# Antibody loop replacements at an interface with CheW

The target is the chemotaxis protein CheW from a Deltaproteobacteria bacterium: MASPWLRFKIGDSACAIPLHAVVEVTSAGTPRLIPLVPLRVGGILNVRGEPLPVVNGGVVLSDQPSDIHRHVIVLEHEHARIGILVGHVSRIERTMPSTPADDDAAMSCAHVRWVTDGDERLGLVDPEALFQRATELLTEQRPLMGEEPCQSVF

The starting binder is an antibody Fv with a heavy and a light chain: VH: QVQLEQSGAEVKKPGSSVKVSCKASGPTSTSYFISWVRQAPGQGLEWMGRIFPAFDYTNYAQKFQGRVTFTADKSTATSYMELRSLKSEDTAVYYCARIRKSYWTVRMEVWGLGTTVTVSS VL: DIVMTQSPLSLPVIPGEPASISCRSSQSLRVDDGNNGLDWYLQKPGQSPQLLIYLASNRASGVPDRFSGSGSGTDFTLTISRVEAEDVGVYYCLQGLFDTPPTFGGGTKLEIK

This is the structural model for those sequences.
């Protein structure tokens, strides 16, 4: 079977992540503080009695934080779980078009590639790279001011 | 934990249809995949397909494609499996199971008690 | 579809003795993070199946530590270090890769001699 994609929003930006990487989608709550991590970057949610580290989807996937989160997309890698706070998870699509090249290489990076889908930009998420980046944001223990935007302009 | 309550046993004639329900109860009734698995008398387990009720997303095993339909009512946390054009070899216990998903993998963490469907003339 | 082959089909055991069940897949079950998408289920007489082992070697919640799983790729083993009377039933392996239809092994009936 071709791997389907989960469509979601970060602010006004449309994104998609391969469904095989998605452990769970649940409602977002109010995260608790992680020491040395600003709440605009991430926190801890209580999901059915279990702690879940979460990051702001806008921080990890776009050039600015999003303040409105309705859902958490839960990822898992090597037995560790992390949640991505997103605006709204909308639908599952059975296929995504093959993208021959990035339409916006300046906005793309290892964990998200921005392409054109009709009249709007679409962020195609790489789940392993996203997991790695989200983990770094929660464990680097430094002010995240000047954190590079998701761009490949180097 | 979560429990899955299935509808009662059914006796059906060949050519008819059956619709089995699976209601989730307990501390989480949020969206998960639900798998449908059947077991003919004295036989092993056979996967029929799955539904993700939150997004009405379904996968059907090729053997059942065109004969089975999964639906869900999110307001009652109930999933349904309808099998049409019944044959005697469809006599089986039909299970629903809640899927726990990991990276690239699924497992059937919680099972219903099963619904016996008997197809006889 | 990925074919799952279990052996033996029937396994009579004396209580207190070890037991071992084999499961082989027609394709590798290893996924990109190094895990293997292989589960073990037990169906006790008159009951629904229950999960014992997931990702080849992890015990599910509440499963006694006399149950262990091992193997990788295409060859997997369920081991019961000391069989108890309550362990009677049919054991199934399942490949649970998300992007392929899940498929069960044919089952192994564990019986007390």
């Amino acid at each position: 079977m071709a791997s389907p994609w989960l469509r979601f929003k970060i602010g006004d930006s449309a994104c998609a992540i391969p469904l095989h990487a998605v452990v769970e989608v649940t409602s977002a709550g109010t995260p608790r503080l992680i020491p040395l991590v600003p709440l605009r970057v991430g926190g801890i949610l209580n999901v059915r009695g279990e702690p879940l580290p979460v990051v702001n989807g806008g921080v990890v996937l776009s050039d600015q934080p999003s303040d409105i989160h309705r859902h958490v997309i839960v990822l898992e890698h090597e037995h560790a779980r992390i949640g991505i706070l997103v605006g709204h998870v909308s639908r599952i699509e059975r296929t995504m078009p093959s993208t021959p090249a990035d339409d916006d290489a300046a906005m793309s990076c290892a964990h998200v590639r921005w392409v054109t889908d009709g009249d709007e930009r679409l962020g195609l998420v790489d789940p392993e790279a996203l997991f790695q980046r989200a983990t770094e944001l929660l464990t680097e223990q430094r002010p995240l001011m000047g954190e590079e935007p998701c761009q490949s302009v180097f | 934990q979560v429990q899955l309550e299935q509808s009662g046993a059914e006796v059906k004639k060949p050519g008819s249809s059956v619709k089995v329900s699976c209601k989730a109860s307990g501390p989480t009734s949020t969206s998960y995949f639900i798998s449908w698995v059947r077991q003919a008398p004295g036989q092993g387990l056979e996967w029929m397909g799955r539904i993700f009720p939150a997004f009405d997303y379904t996968n059907y095993a090729q053997k059942f494609q065109g004969r089975v339909t999964f639906t869900a009512d999110k307001s009652t946390a109930t999933s349904y499996m309808e099998l049409r054009s019944l044959k005697s070899e469809d006599t089986a216990v039909y299970y629903c199971a809640r899927i726990r998903k990991s990276y690239w993998t699924v497992r059937m963490e919680v099972w219903g008690l099963g619904t016996t469907v008997t197809v006889s003339s | 579809d990925i074919v799952m082959t279990q052996s033996p089909l029937s396994l009579p055991v004396i209580p207190g003795e070890p037991a071992s069940i084999s499961c082989r897949s027609s394709q590798s079950l290893r996924v990109d993070d190094g895990n293997n998408g292989l589960d073990w289920y037990l169906q006790k007489p008159g009951q629904s199946p229950q999960l014992l082992i997931y990702l080849a070697s992890n015990r599910a919640s509440g499963v006694p530590d006399r149950f262990s799983g091992s193997g990788s790729g295409t060859d997997f083993t369920l081991t019961i270090s000391r069989v108890e009377a309550e362990d009677v039933g049919v054991y199934y392996c399942l490949q649970g890769l998300f992007d392929t239809p899940p498929t069960f092994g044919g089952g192994t009936k564990l019986e007390i001699k």

The site includes the target's N-terminus, a stretch from Leu19 to Val25, a strand from Val89 to Ile92 with Arg94 just beyond, and the acidic residues Glu76, Glu78 and Glu128. Binder residues are marked heavy or light and numbered sequentially along each chain, not by an antibody numbering scheme. All structures and changes in binding are computed predictions, with no laboratory measurement behind them.

## Aromatic and polar contacts of the heavy and light loops

Round 1 combines heavy Phe55 to Ser, heavy Trp104 to His, light Phe98 to Val and light Asp99 to Ile. If these replacements are made, the binder is predicted to bind far worse, and the starting design remains the running best.

In the starting design, heavy Phe55 covers target Leu6 and Val89 to Ile92, heavy Trp104 lies against target His20, and light Phe98 contacts target Pro4, Leu19 and His20. Light Asp99 hydrogen-bonds to target Ser3 and, through its backbone, to Met1. The variant cannot be placed reliably on the target. Shrinking three aromatic side chains while removing a polar one probably costs too much contact, but the effects cannot be separated.

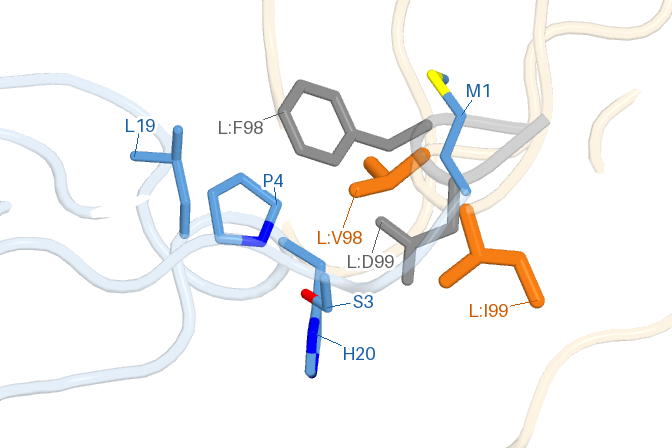
Light Phe98 to Val and Asp99 to Ile, laid onto the earlier pose near target Met1, Ser3, Pro4, Leu19 and His20, with old side chains gray, new ones orange and target residues blue. The close-ups each come from a single predicted structure, whose polar contacts are dashed; some don't hold up in repeat predictions, and the text doesn't count them.

Round 2 changes only heavy Phe55 to Leu. In this variant, the binder's modelled hold on the target is weaker, and the replacement is dropped. Leucine still reaches target Arg91 and Ile92 but loses Leu6, Val89 and Ser90. Nearby heavy Phe52 also loses its contact with target Ile92. Hydrophobic character alone appears insufficient here, since the broad, flat ring spans a surface that the branched chain only partly covers.

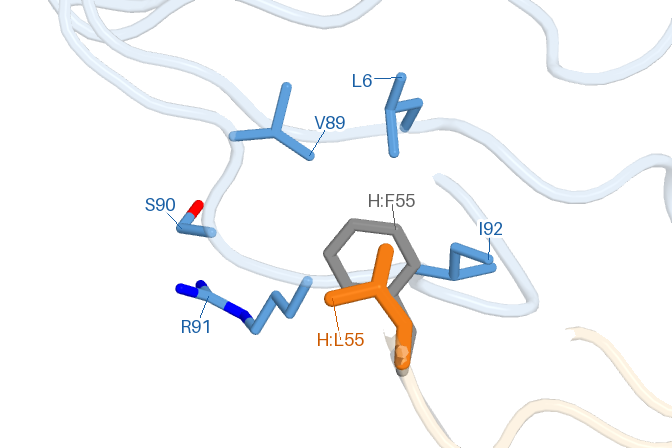
Heavy Phe55 to Leu beside target Leu6 and Val89 to Ile92.

Round 3 makes heavy Tyr32 to Asn, heavy Lys101 to Arg, heavy Ser102 to Ala and light Asn58 to Met. Together, they push predicted binding sharply downward, and none is kept.

Heavy Lys101 normally hydrogen-bonds to the backbone of target Leu19, His20 and Val22, an arrangement well suited to a compact ammonium group. Heavy Ser102 bonds to target Glu76, heavy Tyr32 contacts target Glu24 and Arg48, and light Asn58 only grazes target His79. No dependable binding arrangement emerges for the variant. Arginine may fit the lysine's site poorly, and alanine lacks serine's hydroxyl, but neither is tested alone.

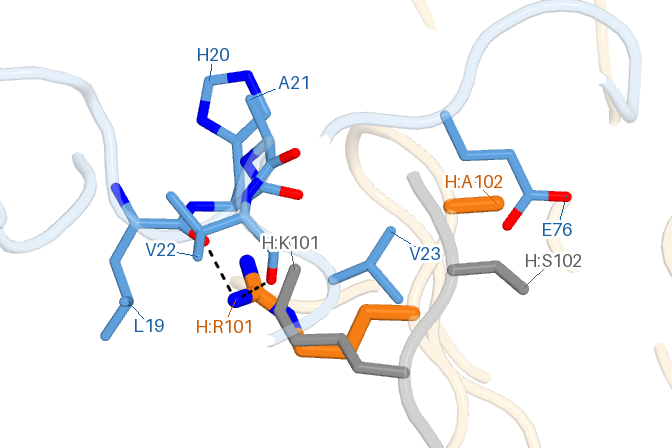
Heavy Lys101 to Arg and Ser102 to Ala, with target Leu19 to Val23 and Glu76.

## The light-chain loops at Glu128 and His20

Round 4 tests light Asp32 to Ser. If this replacement is made, the binder is expected to bind the target better, and the variant becomes the running best.

The aspartate places a negative charge close to target Glu128, whereas serine is neutral and hydrogen-bonds to that glutamate. Exchanging repulsion for a hydrogen bond is the likely source of the gain. Elsewhere, light Asp33 gains contact with target His77, and heavy Trp104 adds a hydrogen bond to target His20 as heavy Tyr103 loses contact with it.

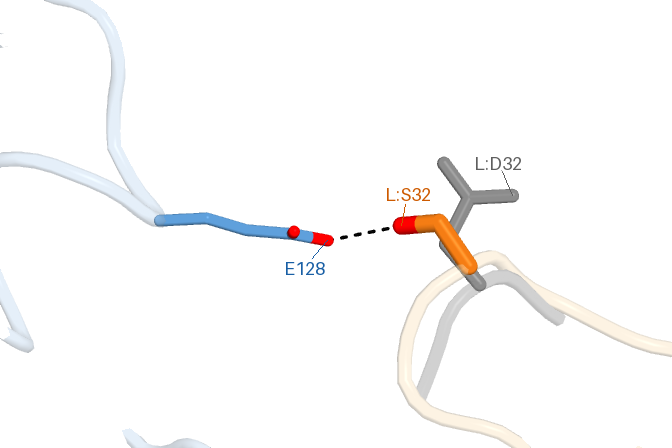
Light Asp32 to Ser beside target Glu128.

Round 5 tests light Phe98 to Tyr. In this variant, the binder's predicted hold is far weaker, so phenylalanine stays.

Tyrosine keeps the contacts with target Pro4, Leu19 and His20 and adds Ser3, while light Asn35 gains contact with target His79. However, heavy Asn59 loses target Met1, and heavy Lys101 no longer rests against target His20. The added hydroxyl may be awkward to accommodate in a partly nonpolar spot, but these modest shifts do not explain so large a decline.

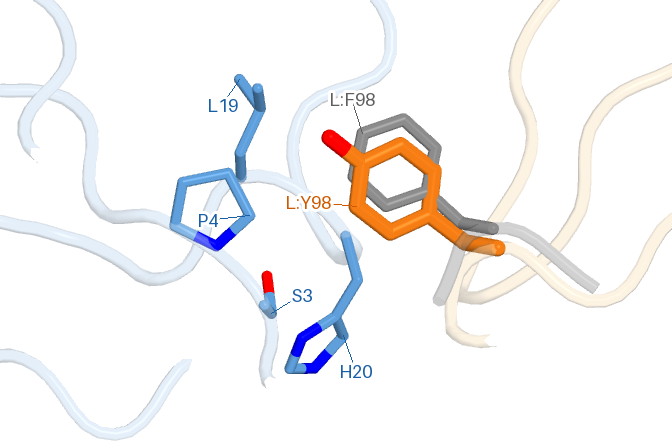
Light Phe98 to Tyr among target Ser3, Pro4, Leu19 and His20.

## Heavy Tyr57 and the surface around Leu19

Round 6 makes heavy Tyr57 to Lys. On its own, this replacement pushes computed binding steeply downward and is discarded. The tyrosine in CDR-H2 lies against target Pro4, Ile92 and Arg94, and with lysine the complex has no reliable predicted arrangement. A ring can cover both nonpolar side chains and the flank of an arginine. Lysine offers less surface and would bring a positive charge near target Arg94, both plausible reasons for the loss.

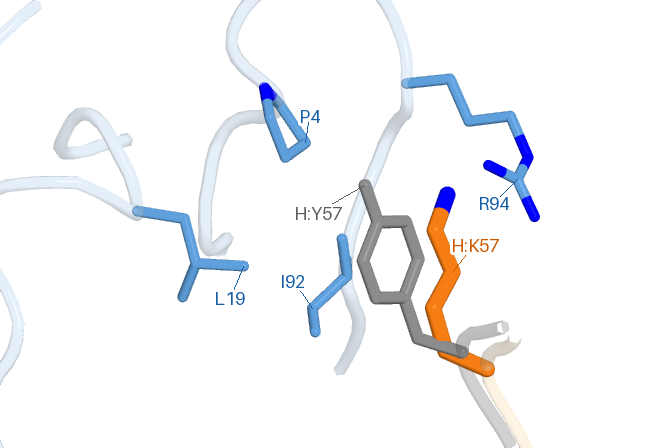
Heavy Tyr57 to Lys, laid onto the earlier pose near target Pro4, Leu19, Ile92 and Arg94.

Round 7 combines heavy Phe33 to Leu, heavy Tyr57 to Trp, heavy Lys101 to Thr and light Phe98 to His. If all four are made, the binder is predicted to bind much worse, and the running best stands.

The variant's position on the target is unresolved. Heavy Phe33 only brushes target Leu19, but the other three residues make substantial contacts. Threonine is probably too short to reach the target backbone as heavy Lys101 does, and histidine makes light position 98 more polar. With these changes present, the round cannot show whether heavy position 57 tolerates tryptophan.

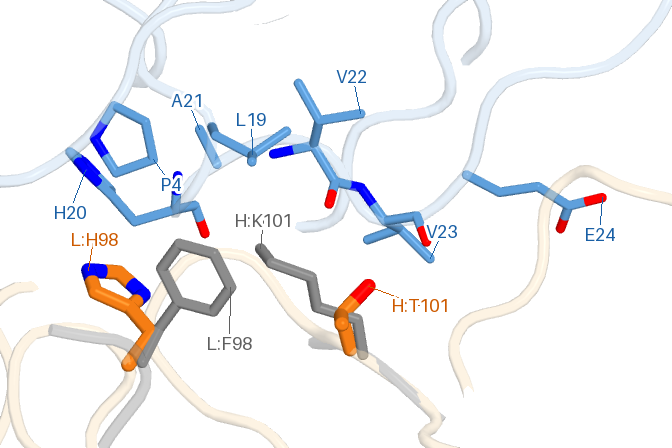
Heavy Lys101 to Thr and light Phe98 to His, laid onto the earlier pose near target Pro4 and Leu19 to Glu24.

## The Glu76 edge and the loops around His20

Round 8 pairs heavy Ala54 to Gln with light Asn35 to Arg. In this variant, the binder's modelled hold is stronger, and both replacements join light Ser32 in the running best.

Light Asn35 makes only marginal contact with target His79. The longer, positive arginine forms a salt bridge with target Glu76, lies against Glu78 and hydrogen-bonds to its backbone. Light Asp33 also gains contact with target Glu78. Heavy position 54 goes from no steady contact to a faint one with target Val25. The contacts suggest that arginine suits this acidic edge, although the gain belongs to the pair.

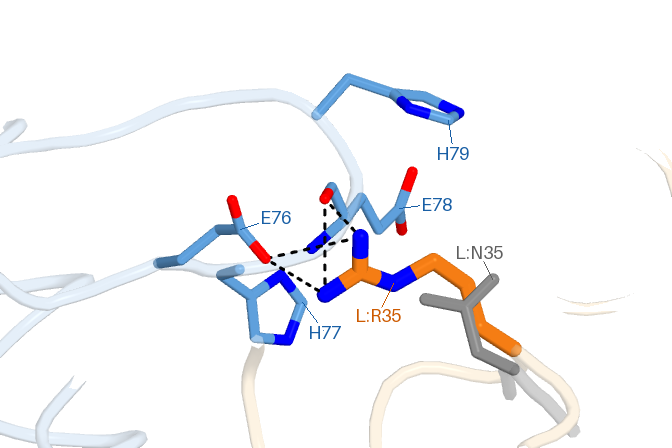
Light Asn35 to Arg beside target Glu76 to His79.

Round 9 pairs heavy Arg50 to Gly with light Phe98 to Val. The pair drives predicted binding far downward and is not retained. Heavy Arg50 only skims target Met1, while light Phe98 sits against target Leu19 and His20. The variant yields no trustworthy placement. Valine would cover less of that surface, and glycine might leave the neighbouring binder loops less supported, so either could contribute.

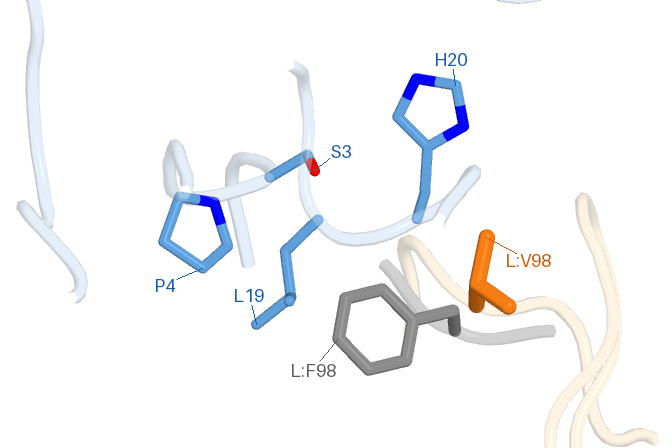
Light Phe98 to Val, laid onto the earlier pose near target Ser3, Pro4, Leu19 and His20.

Round 10 makes heavy Tyr32 to His, heavy Arg100 to Glu, heavy Trp104 to Lys and light Gly37 to Ala. If these are made, the binder is expected to bind better, and all four are carried into the running best.

Heavy Arg100 sits near the similarly charged target Arg81. Glutamate removes that apparent repulsion without forming a steady contact. Heavy Lys104 loses one of tryptophan's hydrogen bonds to target His20 but keeps the backbone pairing and still lies against it. Light Asp99 gains a hydrogen bond and close contact with target His20, while heavy Lys101 ceases to rest against that residue. Heavy position 32 and light position 37 have no steady target contact in either design. Charge relief is a plausible explanation, though no replacement is isolated.

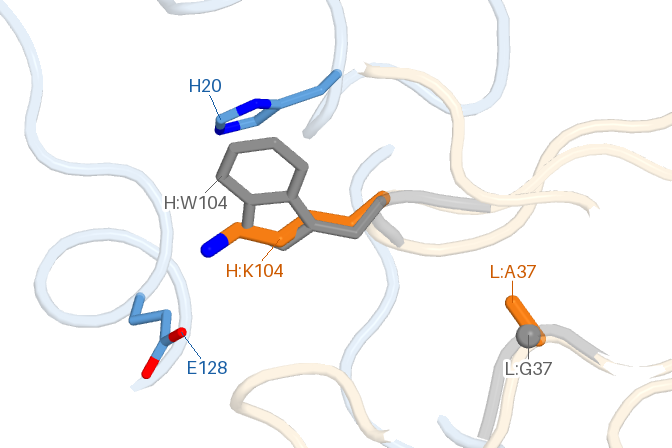
Heavy Trp104 to Lys and light Gly37 to Ala, with target His20 and Glu128.

## CDR-H2 and the Val89 to Ile92 strand

Round 11 combines heavy Gln54 to Val, heavy Tyr57 to Val, heavy Lys101 to Gly and light Asn58 to Tyr. In this variant, the binder's computed hold is much weaker, and the set is dropped.

No well-defined complex is predicted. Heavy Gln54 and light Asn58 are peripheral, but heavy Tyr57 now contacts target Leu19 as well as Pro4, Ile92 and Arg94. Valine is unlikely to span that surface, and glycine removes the side chain through which heavy Lys101 bonds to the target backbone.

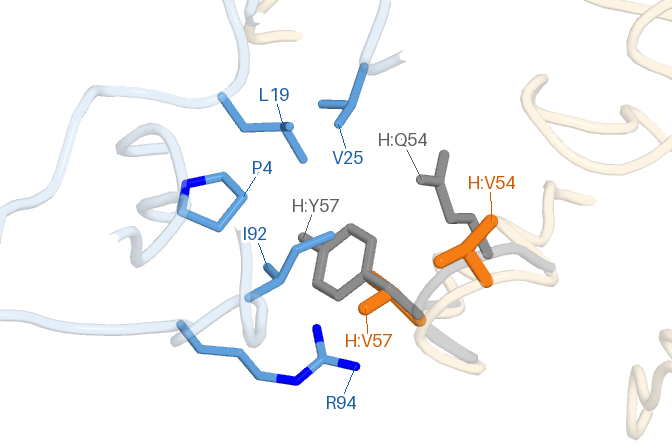
Heavy Tyr57 to Val and Gln54 to Val, laid onto the earlier pose near target Pro4, Leu19, Val25, Ile92 and Arg94.

Round 12 makes heavy Ser31 to Thr, heavy Tyr57 to Asn, light Ser32 to Asp and light Asp33 to Glu. Overall, these push predicted binding downward, leaving the running best unchanged.

Heavy Asn57 only grazes the surface that tyrosine covers. Heavy Phe52 loses target Ile92, and heavy Phe55 loses target Ser90 and Arg91. Light Asp32 gives up the hydrogen bond to target Glu128, while light Glu33 trades contacts with target His77 and Glu78 for a like-charge approach to Glu78. There are gains, as heavy Thr31, Gln54 and Tyr103 engage target Glu24, Val25 and Glu76, respectively. They apparently do not offset the losses.

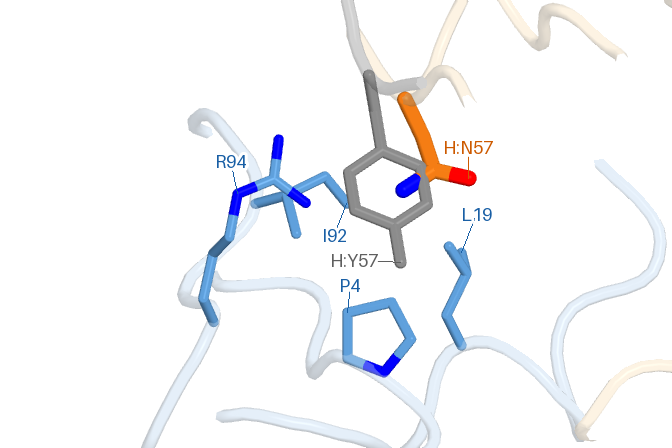
Heavy Tyr57 to Asn near target Pro4, Leu19, Ile92 and Arg94.

Round 13 combines four heavy-chain replacements: Gln54 to Leu, Phe55 to Ile, Tyr57 to Ile and Lys101 to Tyr. If they are made, the binder is predicted to bind far worse, and none is adopted. The variant cannot be positioned with confidence. Both rings around target Ile92 give way to smaller branched chains, and tyrosine is unlikely to reproduce lysine's bonds to the backbone of target Leu19, His20 and Val22. The individual costs are unknown.

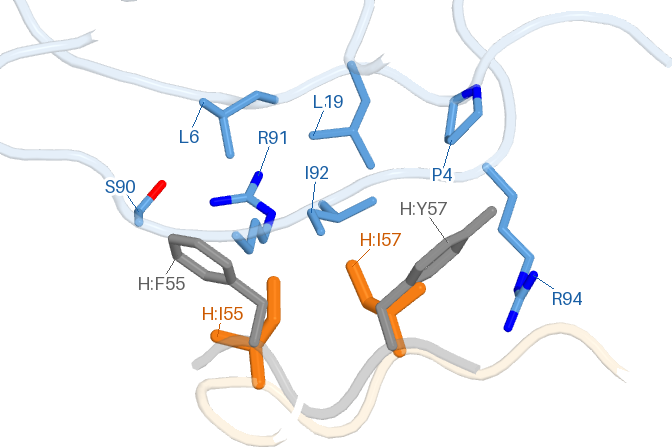
Heavy Phe55 to Ile and Tyr57 to Ile, laid onto the earlier pose near target Pro4, Leu6, Leu19, Ser90 to Ile92 and Arg94.

Round 14 tests heavy Phe55 to Gly. In this variant, the binder's modelled hold is weaker, and phenylalanine is retained. Of the ring's contacts with target Leu6 and Val89 to Ile92, only a faint one with Ile92 survives, although heavy Phe33 gains contact with target Leu19. As with leucine, reduced coverage of the strand is the likely cause.

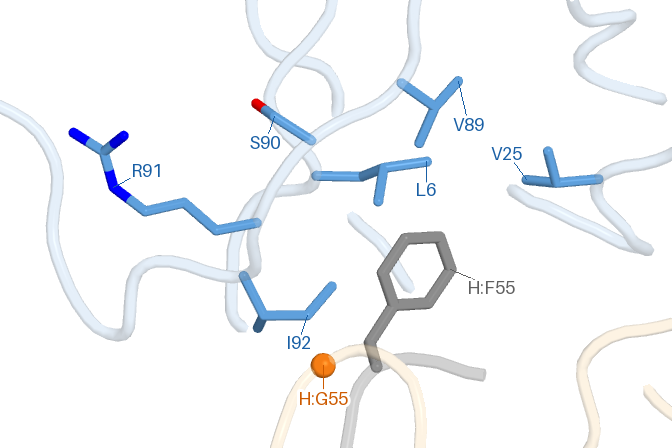
Heavy Phe55 to Gly near target Leu6, Val25 and Val89 to Ile92.

## The resulting interface

The best design overall is the round 10 variant: VH: QVQLEQSGAEVKKPGSSVKVSCKASGPTSTSHFISWVRQAPGQGLEWMGRIFPQFDYTNYAQKFQGRVTFTADKSTATSYMELRSLKSEDTAVYYCARIEKSYKTVRMEVWGLGTTVTVSS VL: DIVMTQSPLSLPVIPGEPASISCRSSQSLRVSDGRNALDWYLQKPGQSPQLLIYLASNRASGVPDRFSGSGSGTDFTLTISRVEAEDVGVYYCLQGLFDTPPTFGGGTKLEIK

It carries heavy His32, Gln54, Glu100 and Lys104 with light Ser32, Arg35 and Ala37. Its interface is predicted with confidence, and its computed binding is far better than that of the starting design.

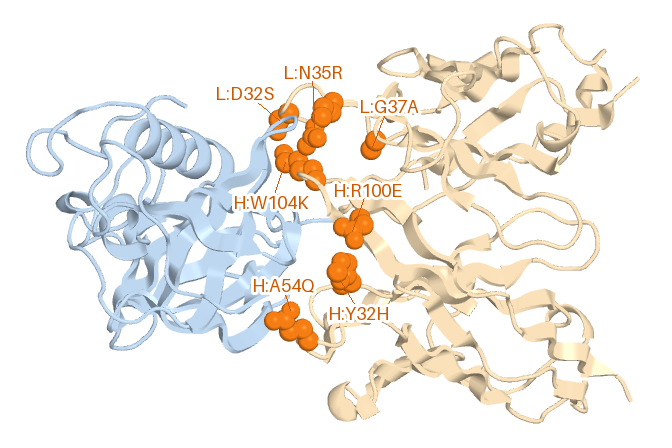
The whole final complex, with the target pale blue, the binder pale orange and side chains that differ from the start as orange spheres.

The predictions favor broad rings against the target's nonpolar surfaces: heavy Phe55 over Leu6 and Val89 to Ile92, heavy Tyr57 between Pro4, Leu19, Ile92 and Arg94, and light Phe98 against Leu19 and His20. They also favor keeping heavy Lys101 bonded to the target backbone, although it is only ever replaced alongside other residues. Heavy position 104 can take lysine, at least in combination, while keeping its backbone pairing with target His20.

The acidic part of the site appears to want hydrogen-bond donors and positive charge, with light Ser32 and heavy Tyr103 at target Glu128, and light Arg35 and heavy Ser102 at target Glu76. The predictions argue against smaller side chains at heavy 55, lysine at heavy 57, even an added hydroxyl at light 98, and an acidic side chain at light 32. Positive charge near target Arg81 may also be unfavorable, though that evidence is less direct and heavy Arg107 still sits close to it in the best design.